Fitting a nanobody to a bacterial SET domain methyltransferase

How does a small protein grip a surface where aromatic rings, charged side chains and exposed backbone lie side by side? Covering the rings is favorable, but any polar group buried with them gives up water and needs a new partner. A 118-residue nanobody faces this problem on a bacterial SET domain-containing protein-lysine N-methyltransferase. All structures and binding outcomes here are computed, not measured.

The target sequence: MALIVKKSQLPNAGKGLYTSTPIKKGAQVIEYLGEIINWKEYEKRVLENKDGYLFFINNKICIDAFPTPQHKARYANDAAGLSRVKGLKNNCDYEIVGKKCFIVSRRDIEAGEEIFVNYTKEYWDCVRYNIKHGFNKK

The starting nanobody: QVQLQESGGGLVQAGGSLRLSCTTSGFTFGPTLVSWFRQAPGEEREFVGRIIPSYDDTRYADSVKGRFTISRDNAKNTFYLQMNSLKTEDTAVYYCAAAAGLSLRLYWGQGTQVTVSS

Here is the predicted structure of the unmutated complex.
């Protein structure tokens, strides 16, 4: 399965993740790889305003993709977030399996499509709330 | 939909106690994480403590360990920071922050002032 990082179809979203091959519904598209950290390190990164790529795994560890730009899963955008384009919709979800996080397709995805992952409404409510109240530095 | 509101701040004498509240609403399955931070004037914001509600798992900064306790009231979606044996060094604006879903990006409250007089 060949995944390509290039400019996203979403305005102001920077890079996006694309597939060069078809993907069947329910396939594990890619593992969300990053640095495995503990909660003490999580707290430090929050205070450094570097919490944008942190993912919950369990009460012992998190995944942080911020320091690992070579891993491609971090480039998957949410089509239902701040930047939206008519006709572009989320086609994947995150799934935790054991201590790993995967991007999993929710439908058949054709070659050339951008991978869009549902970050959840709650995530975007958080982003909008923080922008409104002056806490989001990025 | 998601909202955080701190309350319970005020003036207290050193050695005294105070309980802060963080009311969380709009989280579908409750917050994944609730954290407390504080910031004194002219200082950087610092971590105080956090709870991972699904595990009932708490962690505290060394400066407050043994004096501060985080707890939860499920009926009201409210989290508490019980502050005992308060010191003048605890004077700060206290912020509640929470995360939802699998993302650990924090929602931030507006803060509540705690002033500990000598």
């Amino acid at each position: 399965m060949a995944l390509i990082v290039k400019k996203s179809q979403l305005p102001n979203a920077g890079k996006g993740l694309y597939t060069s091959t078809p993907i069947k519904k329910g396939a594990q598209v890619i593992e969300y790889l990053g640095e495995i950290i503990n909660w003490k390190e999580y707290e430090k990164r929050v205070l450094e305003n570097k919490d944008g790529y942190l993912f919950f795994i369990n009460n012992k560890i998190c995944i942080d993709a911020f320091p690992t730009p070579q891993h491609k899963a971090r480039y998957a955008n949410d089509a239902a977030g701040l930047s939206r384009v008519k006709g572009l919709k989320n086609n994947c979800d995150y799934e935790i399996v054991g201590k790993k996080c995967f991007i999993v397709s929710r439908r058949d995805i054709e070659a050339g499509e951008e991978i869009f992952v549902n970050y959840t409404k709650e995530y975007w409510d958080c982003v909008r709330y923080n922008i409104k109240h002056g806490f989001n530095k990025k | 939909q998601v909202q955080l509101q701190e309350s319970g701040g005020g003036l207290v004498q050193a050695g005294g106690s105070l309980r802060l509240s963080c009311t969380t609403s709009g989280f579908t399955f409750g917050p994944t994480l609730v954290s407390w931070f504080r910031q004194a004037p002219g200082e950087e914001r610092e971590f105080v403590g956090r709870i991972i509600p699904s595990y009932d798992d708490t962690r505290y900064a060394d400066s407050v360990k043994g004096r501060f306790t985080i707890s939860r009231d499920n009926a009201k979606n409210t989290f508490y920071l019980q502050m005992n044996s308060l010191k003048t060094e605890d004077t700060a604006v206290y912020y509640c922050a929470a995360a939802a879903g699998l993302s650990l990006r924090l929602y931030w409250g507006q803060g509540t002032q705690v002033t500990v007089s000598s």

Each candidate is made from, and compared with, the working design, meaning the best so far. Changes are always in the binder.

What do G26→L, R50→Y and R59→K together do to binding? G26 has no steady partner, R50 grazes target W39, E43 and N59, and R59 lies against target K40 and forms a salt bridge with E43. They leave predicted binding about unchanged and are set aside. Leucine reaches target E122, tyrosine meets W39 and lysine keeps the bridge. Binder Y107 loses backbone hydrogen bonds to the target, perhaps offsetting the gains.

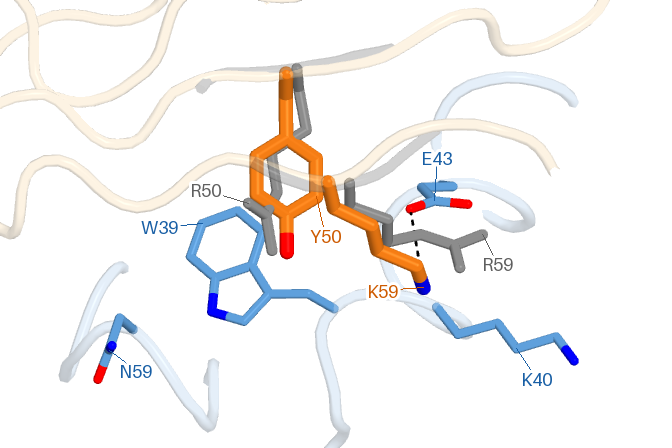
R59→K and R50→Y, with old side chains gray, new ones orange, and target W39, K40, E43 and N59 blue. Only one of the repeated predictions is pictured each time, with dashes for its possible hydrogen bonds; the text goes by what most predictions agree on, which may be fewer bonds.

Does L102→S improve affinity? This CDR3 leucine rests on target F55 and I96 and pairs backbone to backbone with F56. Yes, predicted affinity improves, and the change is kept. Serine retains the F55 contact and the pairing but lets go of I96. The contacts do not explain the gain.

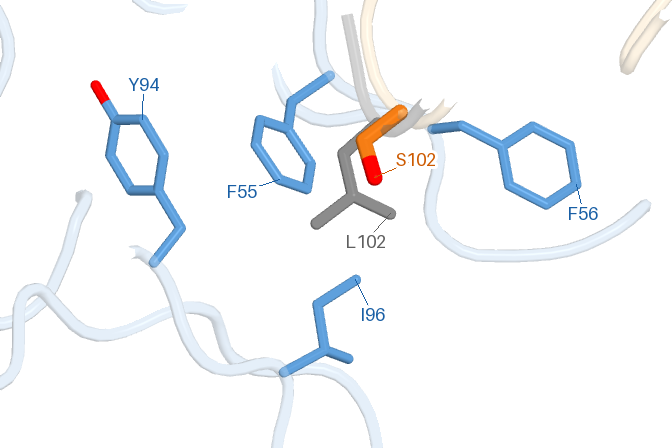
L102→S beside target F55, F56, Y94 and I96.

Might A100→K, replacing a CDR3 alanine that touches target E122, bind more poorly or more tightly? Far poorer binding is expected, so alanine stays. The candidate cannot be placed reliably on the target. Possibly lysine is too long to fit here, despite the opposite charge nearby.

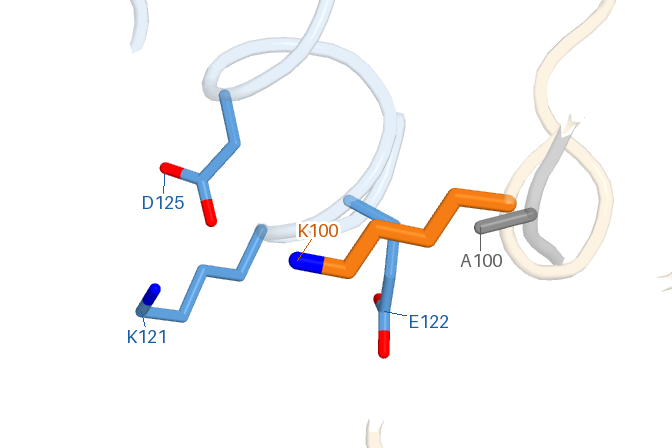
A100→K overlaid on the working design's pose, near target K121, E122 and D125.

Is S103→R an improvement, where the CDR3 serine only brushes target L54 and Y123? Yes, it is a predicted improvement and is carried forward. Arginine lies against target F55 and Y123 and hydrogen-bonds to the G52 backbone. Its length probably lets it cover aromatic surface while reaching a polar partner.

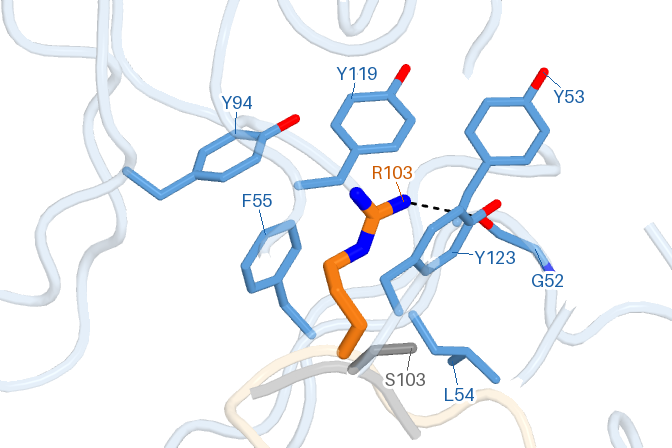
S103→R among target G52, L54, F55 and Y123.

What is the verdict on L33→M, at a CDR1 leucine seated on target W39 and Y42? The prediction is neutral, and leucine stays. Methionine touches the same rings, suggesting that either hydrophobic side chain serves.

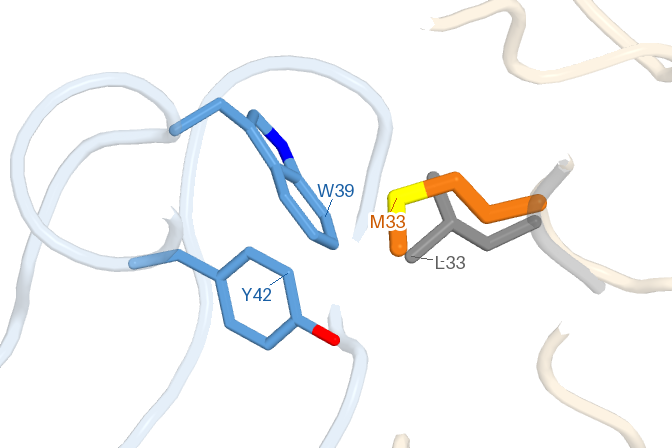
L33→M beside target W39 and Y42.

Would T28→K, T32→V and S102→W raise or lower binding? T28 grazes target E122, T32 rests on F56, and S102 touches F55 while pairing with F56. Neither, by prediction, so none is kept. Lysine still only grazes E122, valine eases away from F56, and tryptophan keeps the pairing while adding target I96. Binder position 102 appears to tolerate very different sizes, at least in this combination.

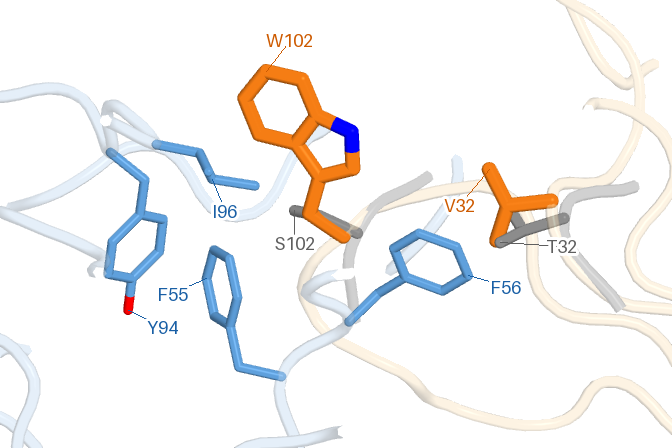
S102→W and T32→V near target F55, F56, Y94 and I96.

What does L33→V do, shortening the leucine that meets target W39 and Y42? It leaves modelled binding about the same and is not adopted. Valine holds W39 but loses Y42, while binder R50 gains a salt bridge to target E43 that may compensate.

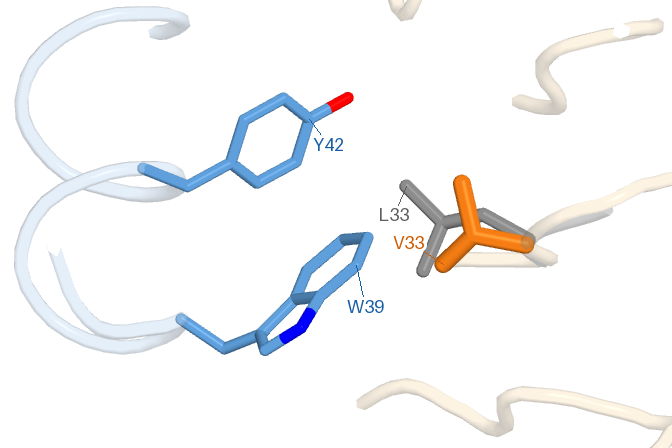
L33→V beside target W39 and Y42.

Does L106→Y improve affinity? This CDR3 leucine touches target V46, and its backbone hydrogen-bonds to N130. No, predicted affinity is steady, and leucine remains. Tyrosine keeps those interactions and adds target Y42, a contact that apparently brings little net benefit.

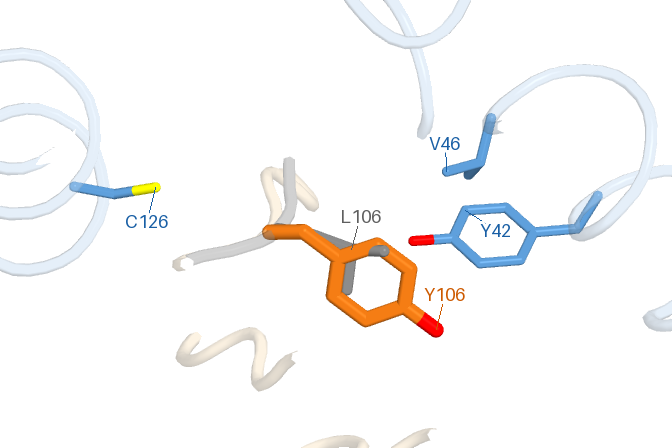
L106→Y near target Y42, V46 and C126.

Might R103→T bind more poorly or more tightly? The arginine bonds to the target's G52 backbone and covers F55 and Y123. Poorer binding is expected, so arginine stays. Threonine retains only Y123, probably because it is too short to span the site.

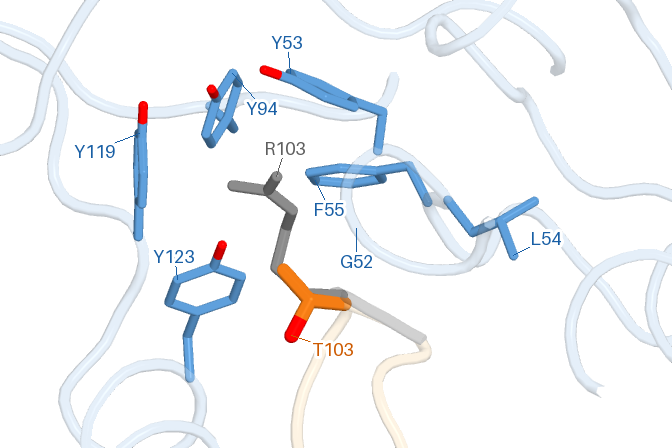
R103→T among target G52, F55, Y94, Y119 and Y123.

Are S102→P, R103→F and R105→K together an improvement? S102 pairs with target F56, R103 reaches G52, F55 and Y123, and R105 lies along Y123, C126 and K138. No, the candidate is computed to be on par and is set aside. Proline preserves the pairing, phenylalanine nestles among target Y32, F55, Y94, Y119 and Y123, and lysine forms a salt bridge with D51. These gains may balance the lost G52 bond and a looser hold by binder Y107, but the individual effects cannot be separated.

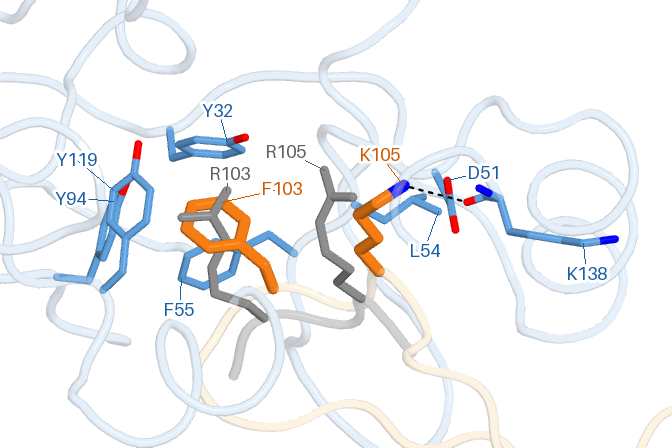
R103→F and R105→K near target Y32, D51, F55, Y94, Y119 and K138.

What is the verdict on L33→K, R103→I and Y107→H? L33 sits on target W39 and Y42, and R103 spans G52, F55 and Y123. Y107 lies along target D125, C126 and Y129, bonding to the E122 and C126 backbone. The set is predicted to be severely detrimental and is dropped. Lysine bridges to target E43, isoleucine contacts the aromatic cluster without the G52 bond, and histidine only rests on C126 and Y129. The binder shifts, and its CDR2 loses hold of target F56 and N58. That rearrangement may explain the loss, though no single change can be blamed.

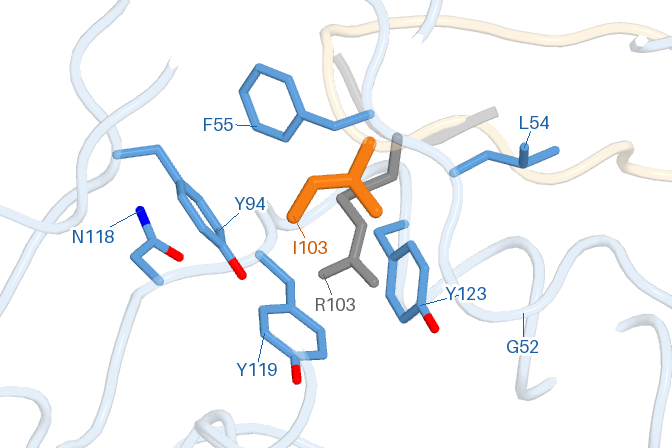
R103→I among target G52, F55, Y94, Y119 and Y123.

Would R59→H raise or lower binding, given that this CDR2 arginine touches target K40 and bridges to E43? Neither is expected, and arginine remains. Histidine finds no steady partner, but binder R50 takes over the bridge to E43, which plausibly covers the loss.

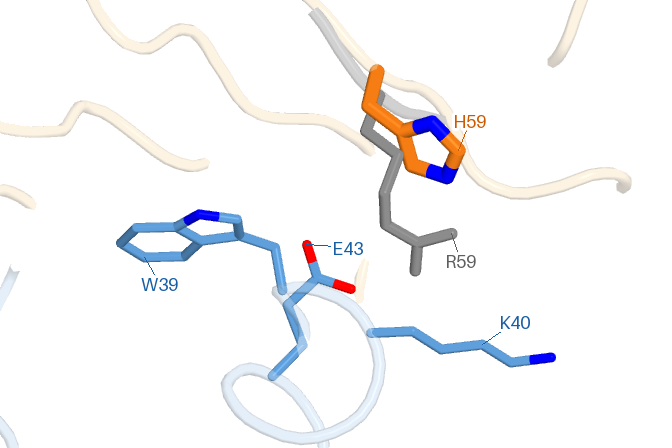
R59→H near target W39, K40 and E43.

What does A100→P do at the alanine beside target E122? It enhances predicted binding and joins the working design. Proline touches both E122 and C126 on the target helix, and binder V2 reaches target D125, although binder R105 and Y107 give up some contact. The compact ring probably fits where lysine does not, and may also stiffen CDR3.

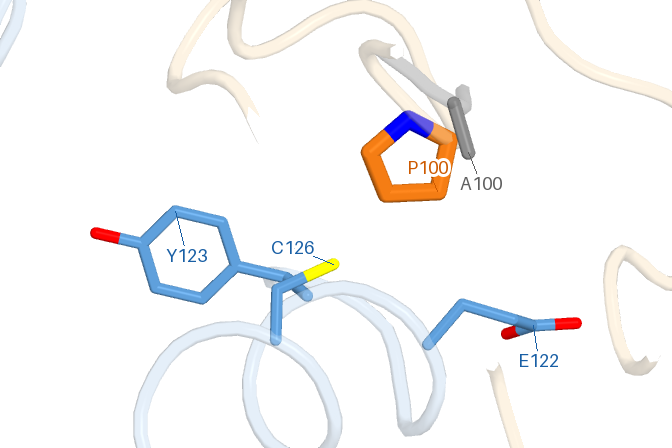
A100→P beside target E122, Y123 and C126.

Do F29→G, T32→S and S54→G improve affinity? T32 in CDR1 rests on target F56, while F29 in CDR1 and S54 in CDR2 have no lasting target contact. Yes, computed affinity improves, and all three are kept. Neither glycine engages the target, and serine only brushes F56, so the contacts offer no explanation. The credit belongs to the set.

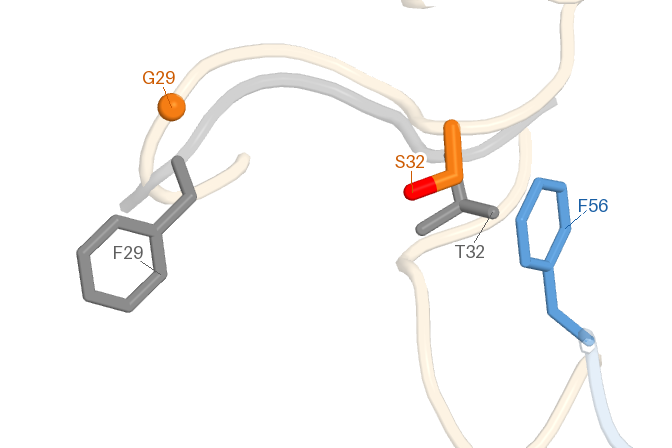
T32→S and F29→G with target F56.

Might Y55→H bind more poorly or more tightly? This CDR2 tyrosine lies across target F56, N58 and N59. Poorer binding is expected, so tyrosine stays. Histidine keeps only N59, suggesting that its smaller, more polar ring covers the patch less well.

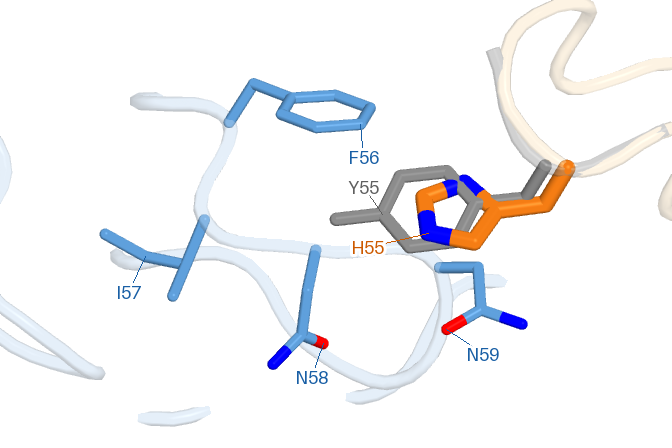
Y55→H beside target F56, I57, N58 and N59.

Are Y55→F, R103→P and R105→K an improvement on the working design? Y55 covers target F56, N58 and N59. R103 now hydrogen-bonds to target Y94 and Y119 as well as G52, and R105 bonds to Y123. No, they are a predicted step backward and are dropped. Phenylalanine keeps tyrosine's contacts, and lysine trades the Y123 bond for a salt bridge to target D51. Proline still touches the aromatic cluster but loses arginine's hydrogen bonds, a plausible cause that this candidate does not isolate.

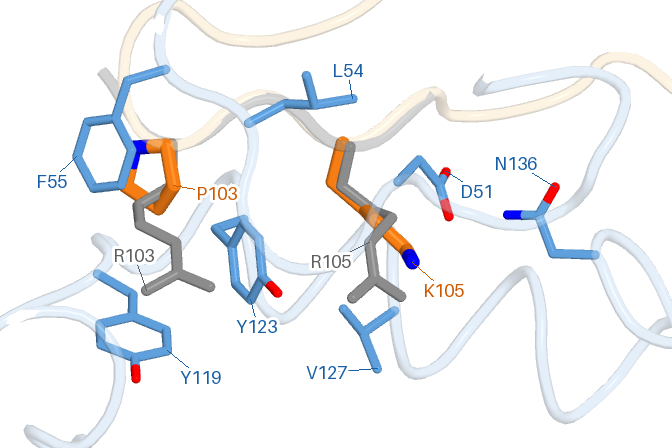
R103→P and R105→K near target D51, F55, Y119, Y123 and V127.

The best design overall carries F29→G, T32→S, S54→G, A100→P, L102→S and S103→R. It is predicted to bind far better than the starting nanobody, with a confidently modelled interface.

Its sequence: QVQLQESGGGLVQAGGSLRLSCTTSGFTGGPSLVSWFRQAPGEEREFVGRIIPGYDDTRYADSVKGRFTISRDNAKNTFYLQMNSLKTEDTAVYYCAAAPGSRLRLYWGQGTQVTVSS

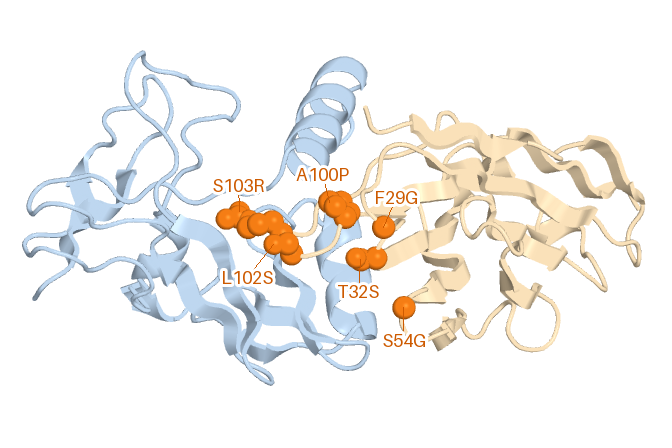
The final complex, with the target pale blue, the binder pale orange and side chains that differ from the start as orange spheres.

What, then, does this target want from a binder? The predictions favor a CDR3 that pairs with the target's strand, binder S102 with F56 and binder L104 with L54, while the L104 side chain sits among target W39, Y42, F55 and F56. They favor compact proline at 100 and serine over leucine at 102. At 103 they favor arginine, long enough to lie against the aromatic cluster and able to hydrogen-bond within it. Binder R105 and Y107 rest on the helix around target C126.

Outside CDR3, the predictions favor a large aromatic ring at binder position 55 and accept several hydrophobic side chains at 33. A positive partner for target E43 can come from either 59 or 50, and framework F37 and W108 cover target V46. The small residues at binder positions 29, 32 and 54 are favored as a group. The predictions argue against lysine at 100, threonine at 103 and histidine at 55, and against the combinations tried with isoleucine or proline at 103.